# Nanobody design against a BrnT family toxin

The target is a bacterial BrnT family toxin.

Target sequence: MAESVFFDEYAVQFYDEEHSSEEDRFIMLGMSNLSRMLIVCHCERAEGQLIRIISARKATKKESRFYPYGAL

Starting nanobody, numbered sequentially along the chain: QVQLQESGGGLVQAGGSLRLSCAASGRISSIRSMGWYRQAPGKERELVATILSNGITKYADSVRGRFTIARDNAKNTVYLQMNSLNPEDTAVYYCNALSLYFDEEDAVEYWGQGTQVTVSS

The two are predicted to dock like this:
């Protein structure tokens, strides 16, 4: 499940300034509870207390290199 | 687009030090990682070090403890401090960047032209 990536302690989150306006938009790369590397795009409000997932997809091999462990 | 320009390569004696620089320009707000790869003659290009925009670093085992990667966000420049160089570090060093935008299908990879590092014994 895409939501499980938010519990991955090694997930990496990038702030997407160009697409942020009234909501802060983030790109997260992390491992799901099904051991799949995902890219999850989400918006946040209220200092991260309100999170809305916009999209989720499998990370490409290139993108897996963002992950701190196992990706070279 | 993103452009990468390396500098700082050259000839150095074994045991010496060099500092490589890579300046990024263009659409730099999309860059999520920068780093260095190297390619010795007859070998495949290999990772040396990377640094993510959040500051997390990763190093190849062969350079751990000798090389340090750092980023100057104000200058959009990454540096590779290379200490205790040995002849096996001789290679062309390439700057690399990965960019990724919100809700896009894949990251985009950028490479510099390379800078030669030669370590003589």
């Amino acid at each position: 499940m895409a939501e499980s990536v938010f519990f991955d302690e090694y997930a990496v989150q990038f702030y997407d300034e160009e697409h942020s306006s009234e909501e802060d938009r983030f790109i997260m790369l992390g491992m799901s509870n099904l051991s799949r590397m995902l890219i999850v795009c989400h918006c946040e409000r209220a200092e991260g207390q309100l999170i809305r997932i916009i999209s989720a997809r499998k990370a490409t091999k290139k993108e897996s290199r963002f992950y701190p462990y196992g990706a070279l | 687009q993103v452009q990468l320009q390396e500098s700082g390569g050259g000839l150095v004696q074994a045991g010496g030090s060099l500092r490589l620089s890579c300046a990024a320009s263009g659409r730099i707000s999309s860059i999520r990682s920068m780093g260095w790869y190297r390619q010795a003659p007859g070998k495949e290009r290999e990772l040396v070090a990377t640094i993510l925009s959040n500051g997390i670093t990763k190093y190849a085992d062969s350079v751990r403890g000798r090389f340090t990667i750092a980023r100057d966000n104000a200058k959009n420049t990454v540096y590779l401090q290379m200490n205790s160089l040995n002849p096996e570090d001789t290679a062309v060093y390439y700057c690399n960047a990965l960019s990724l935008y919100f809700d896009e299908e894949d990251a985009v990879e950028y490479w510099g032209q390379g800078t030669q590092v030669t370590v003589s014994s």

All structures and binding effects described here come from computation, and none has been measured.

## Step 1: Ser33 to Lys, Leu98 to Tyr, Asp103 to Gly

Together, these substitutions make a far poorer predicted binder, and the starting design remains the parent sequence. Originally, binder Ser33 (CDR1) and Leu98 (CDR3) rest against target Phe66, while Asp103 (CDR3) hydrogen-bonds to target Ser55. The variant has no reliable modelled pose. Crowding around Phe66 and loss of the hydrogen bond are both plausible causes, but cannot be separated.

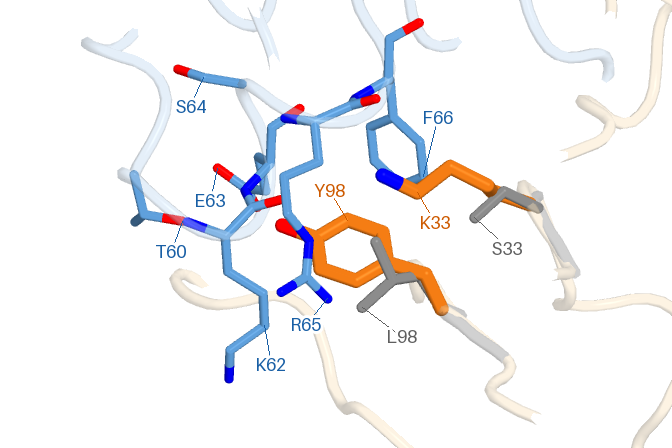
Leu98 to Tyr and Ser33 to Lys, overlaid on the earlier pose near target Lys62, Arg65 and Phe66, with old side chains gray, new ones orange and target residues blue. Here and below, any dashes link polar atoms that lie close in one sampled model; some don't hold up in repeat predictions, and the text doesn't count them.

## Step 2: Leu52 to Arg

Predicted binding is much weaker with this CDR2 substitution, so it is dropped. Binder Leu52 lies against target Val12 and Phe66, whereas the arginine variant cannot be placed with confidence. A long, charged side chain probably suits this hydrophobic patch poorly.

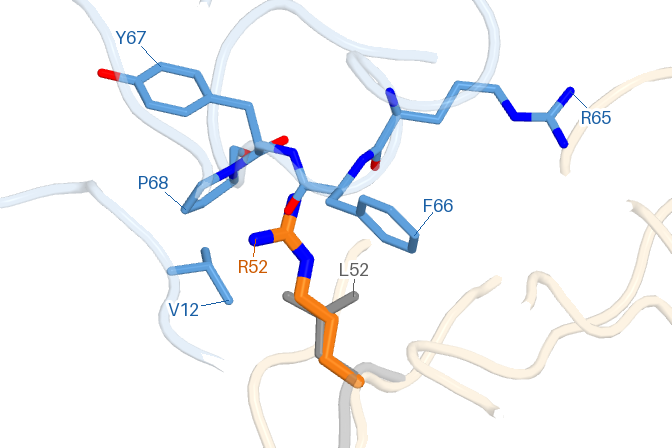
Leu52 to Arg, overlaid on the earlier pose beside target Val12, Phe66 and Pro68.

## Step 3: Asn96 to Asp

Aspartate at this CDR3 position is predicted to strengthen binding, and the variant becomes the parent sequence. Both side chains only graze target Arg65, although binder Tyr101 gains contact with target Glu18. The likely benefit is electrostatic: a negative charge near an arginine can be favorable without close contact.

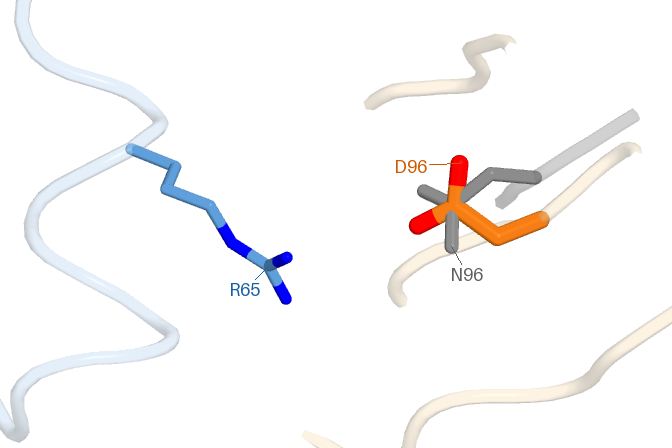
Asn96 to Asp beside target Arg65.

## Step 4: Tyr59 to Glu, Asp96 to Asn, Tyr101 to Asn

This combination is expected to hurt binding and is not kept. Binder position 59 (CDR2) stays at the fringe of target Leu72, and position 96 loses its charge near target Arg65. In CDR3, Asn101 only brushes target Glu18 and His19, where the tyrosine made firm contact. Binder Arg27 and Arg32 also lose their salt bridges to target Glu18 and Asp16. Undoing step 3 may account for part of the loss, but no single cause is isolated.

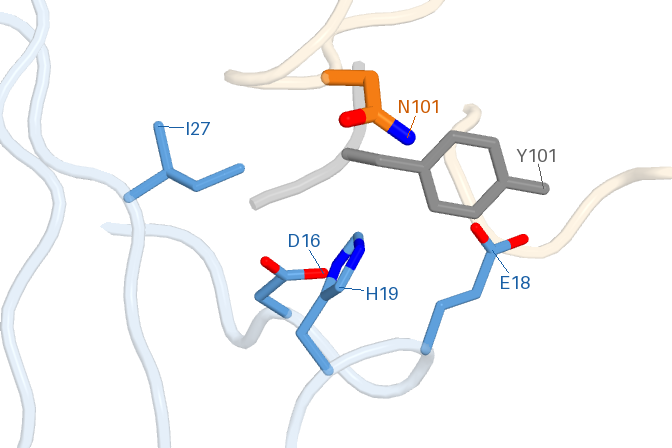
Tyr101 to Asn near target Asp16, Glu18 and His19.

## Step 5: Asp103 to Tyr

The tyrosine variant is a poorer predicted binder, so Asp103 stays. Binder Tyr103 trades the hydrogen bond to target Ser55 for bonds to Asp16 and Arg25 and contact with His19. Meanwhile, binder Arg32 loses its salt bridge to target Asp16, and Leu52 its contact with target Val12. The large ring seems to gain its new partners at the expense of the surrounding fit.

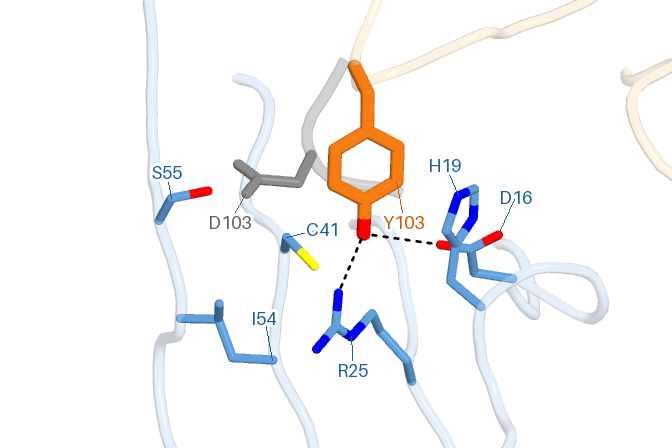
Asp103 to Tyr among target Asp16, His19, Arg25 and Ser55.

## Step 6: Glu109 to Asp

Predicted binding is about the same, and the parent sequence keeps Glu109. Either acid at this CDR3 position forms a salt bridge with target Arg65, which suggests that the exact length of the side chain matters little.

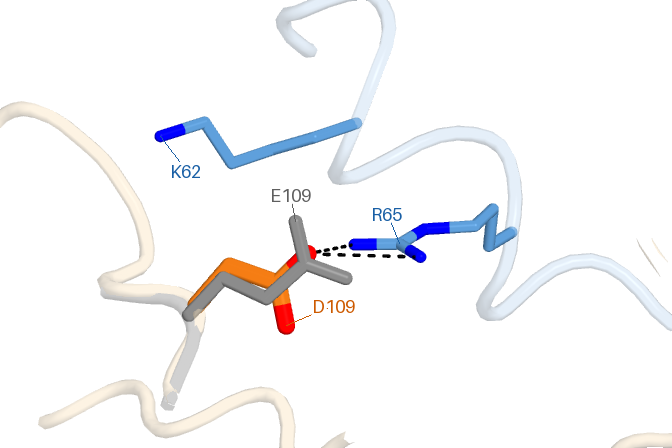
Glu109 to Asp near target Lys62 and Arg65.

## Step 7: Ser33 to Ala, Leu52 to Ile, Tyr101 to Asn

These substitutions are predicted to stabilize the complex, and all three enter the parent sequence. Binder Ala33 keeps the contact with target Phe66, while Ile52 holds Phe66 and exchanges Val12 for Phe14. Binder Asn101 retains target His19 but lets go of Glu18. Nearby, binder Leu47 and Thr50 now reach target Arg65, the threonine through a hydrogen bond.

Compact nonpolar side chains may seat better against the target's aromatic rings, though the gain belongs to the set as a whole. Asn101 also appeared in step 4, so it is compatible with either outcome.

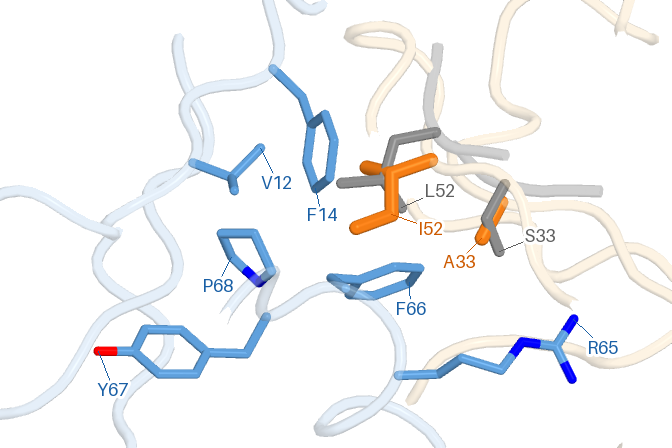
Leu52 to Ile and Ser33 to Ala around target Val12, Phe14, Arg65 and Phe66.

## Step 8: Leu98 to Glu

Glutamate is predicted to destabilize the complex severely and is discarded. Binder Leu98 nestles against Lys62, Arg65 and Phe66 of the target's helix, while the variant yields no trustworthy pose. Two basic neighbors might seem to invite an acid, but leucine probably works by covering their hydrocarbon stems and the phenyl ring, where a buried carboxylate would be costly.

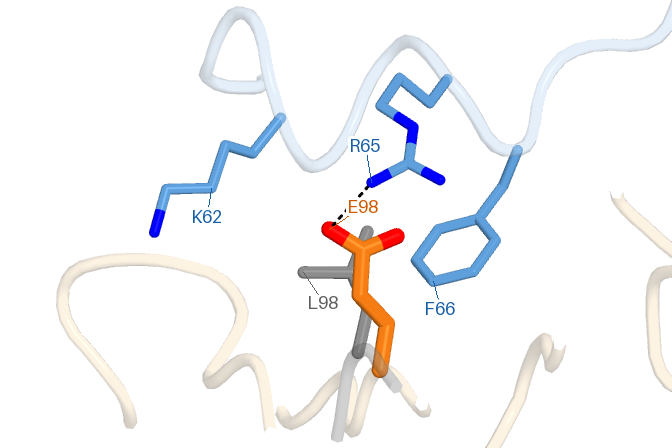
Leu98 to Glu beside target Lys62, Arg65 and Phe66.

## Step 9: Arg32 to Leu

This CDR1 substitution is predicted to weaken binding greatly, so Arg32 remains. Leucine preserves contact with target Phe14 and Phe66, but cannot replace the hydrogen bond to the Tyr15 backbone or the salt bridge to Asp16. Hydrogen bonds from binder Ser29, Lys58 and Phe102 also disappear. Hydrophobic contact alone appears insufficient here, and the arginine's polar tip may help align the wider interface.

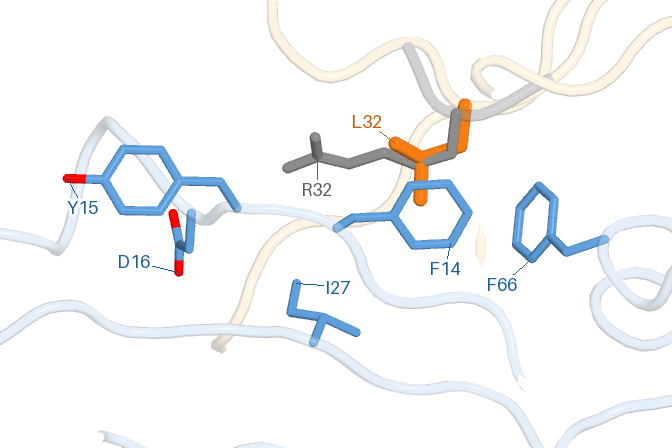
Arg32 to Leu near target Phe14, Tyr15, Asp16 and Phe66.

## Step 10: Tyr59 to Asn, Asp96 to Glu, Leu98 to Val

Predicted binding is weaker for this set, and the parent sequence stands. Binder position 59 remains peripheral. Asp96 now forms a salt bridge with target Arg65 in the parent sequence, and Glu96 preserves it. Binder Val98 reaches target Phe66 but no longer Lys62 or Arg65, and binder Glu109 loses its bridge to Arg65. Poorer coverage of the helix by the shorter valine is a reasonable explanation, though it is not tested alone.

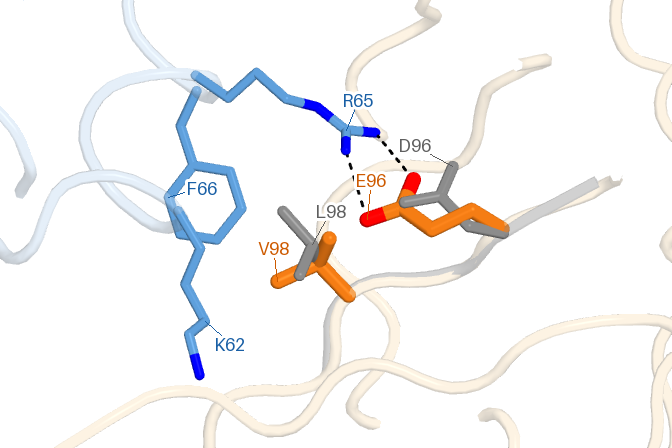
Leu98 to Val and Asp96 to Glu beside target Lys62, Arg65 and Phe66.

## Step 11: Glu105 to Asp

Shortening this CDR3 acid leaves predicted binding essentially unchanged, and it is not adopted. Binder position 105 hydrogen-bonds to target Arg57 through its backbone, which either residue can supply.

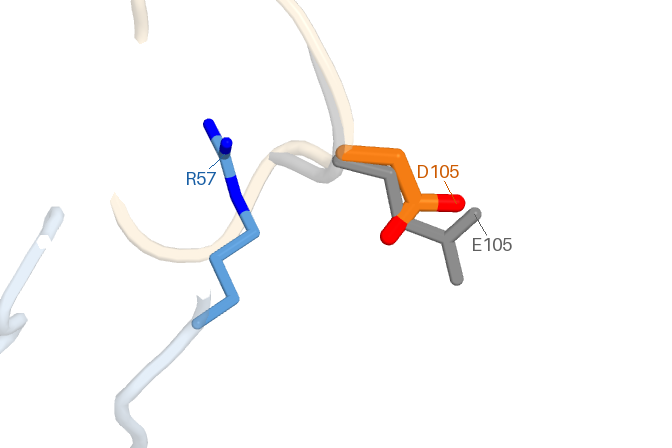
Glu105 to Asp beside target Arg57.

## Step 12: Met34 to Asn

The asparagine variant is a better predicted binder and takes over as the parent sequence. This CDR1 position makes only glancing contact with target Arg65 before and after, and binder Thr50 loses some packing against that arginine. The contacts do not explain the gain.

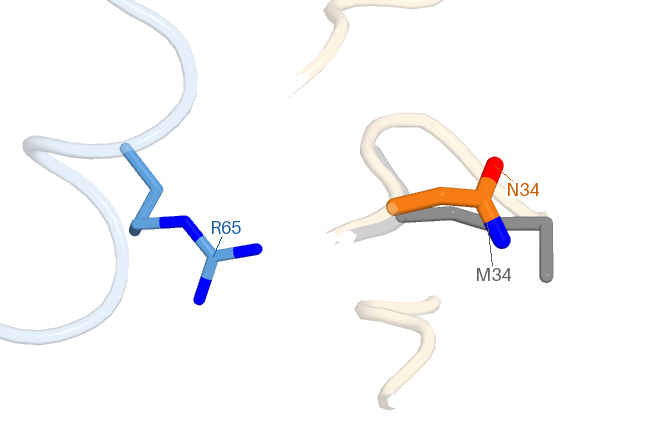
Met34 to Asn near target Arg65.

## Step 13: Leu100 to Gly

Removing this CDR3 side chain is expected to hurt binding badly, and Leu100 is retained. The leucine sits against target Ile27 and Phe66, whereas glycine scarcely reaches Phe66. Binder Phe102 picks up target Phe14, Ile27 and Ile39, but CDR1 loses its polar links to target Glu18 and Tyr15. An emptied hydrophobic site and a more flexible loop probably let the interface shift.

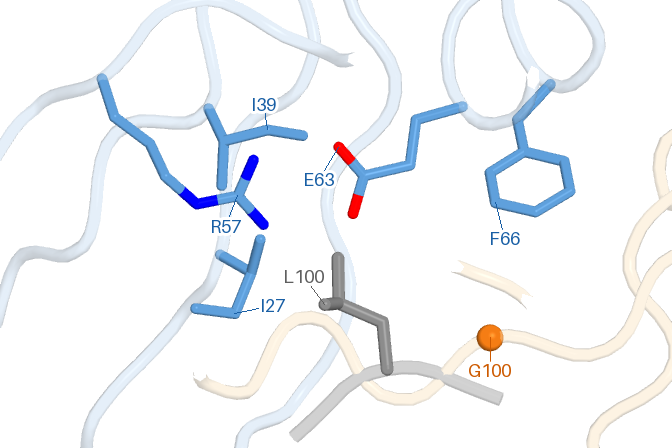
Leu100 to Gly among target Ile27, Ile39 and Phe66.

## Step 14: Asn101 to Arg

Arginine makes no clear difference to predicted binding, so Asn101 stays. Both binder residues lie against target His19. The added positive charge forms no salt bridge with nearby target Asp16 or Glu18, which may be why it brings no benefit.

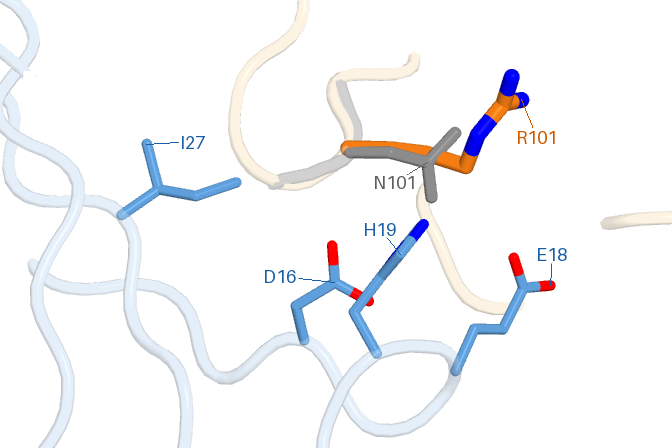
Asn101 to Arg near target Asp16, Glu18 and His19.

## Step 15: Tyr59 to Leu

Predicted binding holds steady, and the parent sequence keeps its tyrosine. Either binder side chain just skims target Leu72, so this position seems to contribute little directly.

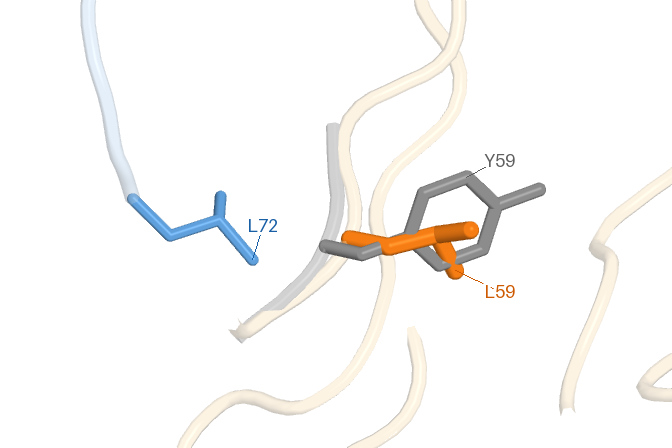
Tyr59 to Leu near target Leu72.

## Step 16: Asn101 to Leu

The leucine variant is a comparable predicted binder and is not carried forward. Binder Leu101 keeps the contact with target His19 and adds one with Asp16. With polar, charged and nonpolar residues faring alike, the position appears permissive.

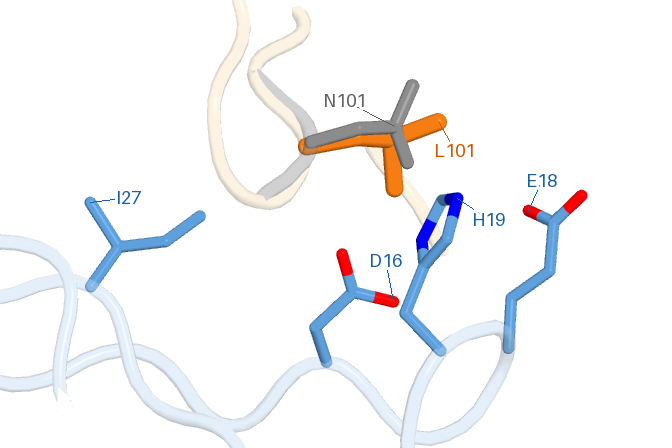
Asn101 to Leu beside target Asp16 and His19.

## Step 17: Leu98 to Phe

Predicted binding is far weaker with phenylalanine, and the substitution is dropped. Binder Phe98 still meets target Lys62 and Phe66 but loses Arg65. Binder Leu47 and Thr50 also lose contacts with that arginine, and Arg32 comes away from target Phe66. The rigid ring probably displaces the helix from its seat, suggesting that this site selects for shape as well as hydrophobicity.

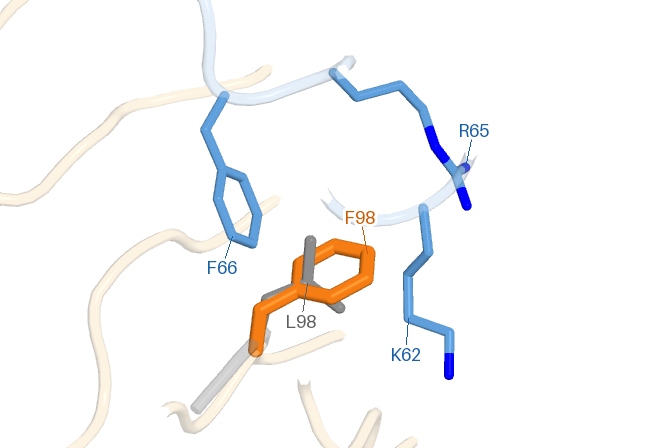
Leu98 to Phe against target Lys62, Arg65 and Phe66.

## Step 18: Arg32 to Lys

Lysine is predicted to weaken binding, so Arg32 is kept. Both binder residues contact target Phe14 and Phe66 and hydrogen-bond to the Tyr15 backbone, so the contacts give no clear reason for the loss. Arginine's flat guanidinium group may fit beside the rings better than an amine does. The penalty is smaller than with leucine, consistent with a polar tip doing part of the job.

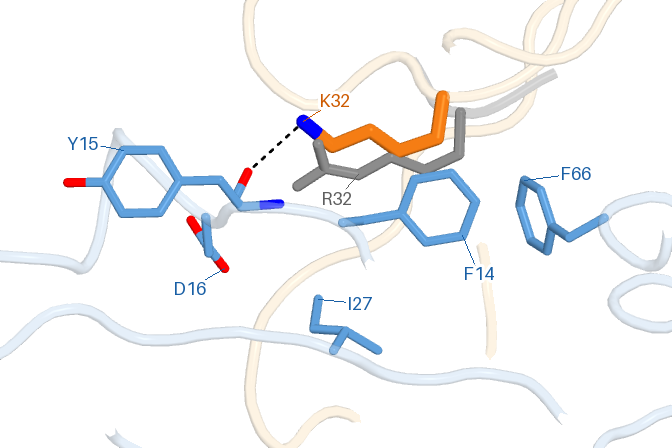
Arg32 to Lys near target Phe14, Tyr15 and Phe66.

## The resulting design and what the target favors

The best design is the parent sequence from step 12, a far better predicted binder than the start, with a confidently modelled interface. It carries Ser33 to Ala, Met34 to Asn, Leu52 to Ile, Asn96 to Asp and Tyr101 to Asn.

Final sequence: QVQLQESGGGLVQAGGSLRLSCAASGRISSIRANGWYRQAPGKERELVATIISNGITKYADSVRGRFTIARDNAKNTVYLQMNSLNPEDTAVYYCDALSLNFDEEDAVEYWGQGTQVTVSS

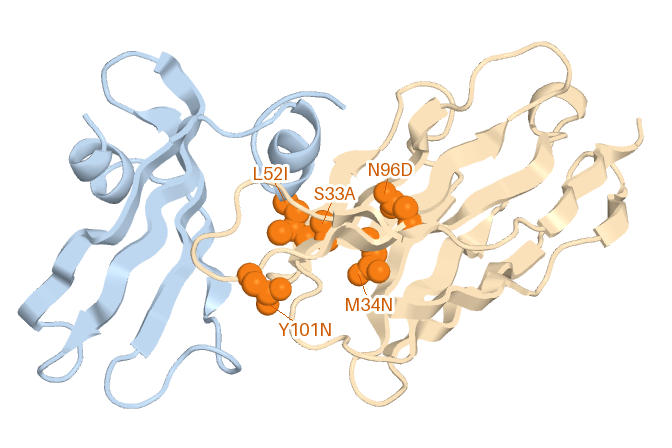
The whole final complex, with the target pale blue, the binder pale orange and side chains that differ from the start as orange spheres.

The predictions favor a close hydrophobic fit around target Phe66, Phe14 and Ile27. On the binder, that means leucine at 98 and 100, an aliphatic residue at 52 and a small one at 33. Arginine is preferred at 32, where it combines aromatic contact with a hydrogen bond to the target's backbone.

Around this core, the models favor acids at binder position 96 and, with either length, at 109 near target Arg65, along with Asp103 facing target Ser55. Asn34 is favored for reasons that remain unclear. Binder Phe102 contacts a broad patch including target Phe26, Cys41 and Ile54, while residues 104 to 107 hydrogen-bond to target Arg57, Thr60, Lys62 and Glu63. Binder Arg27 and Ser29 hold target Glu18, and Lys58 meets the target's C-terminal loop. These contacts look worth preserving, although most were never varied.

Binder positions 59, 101 and 105 tolerate the single substitutions tried, with no predicted gain. The predictions argue against arginine at 52, an acid or aromatic ring at 98, glycine at 100, tyrosine at 103, and trading Arg32 for leucine or lysine.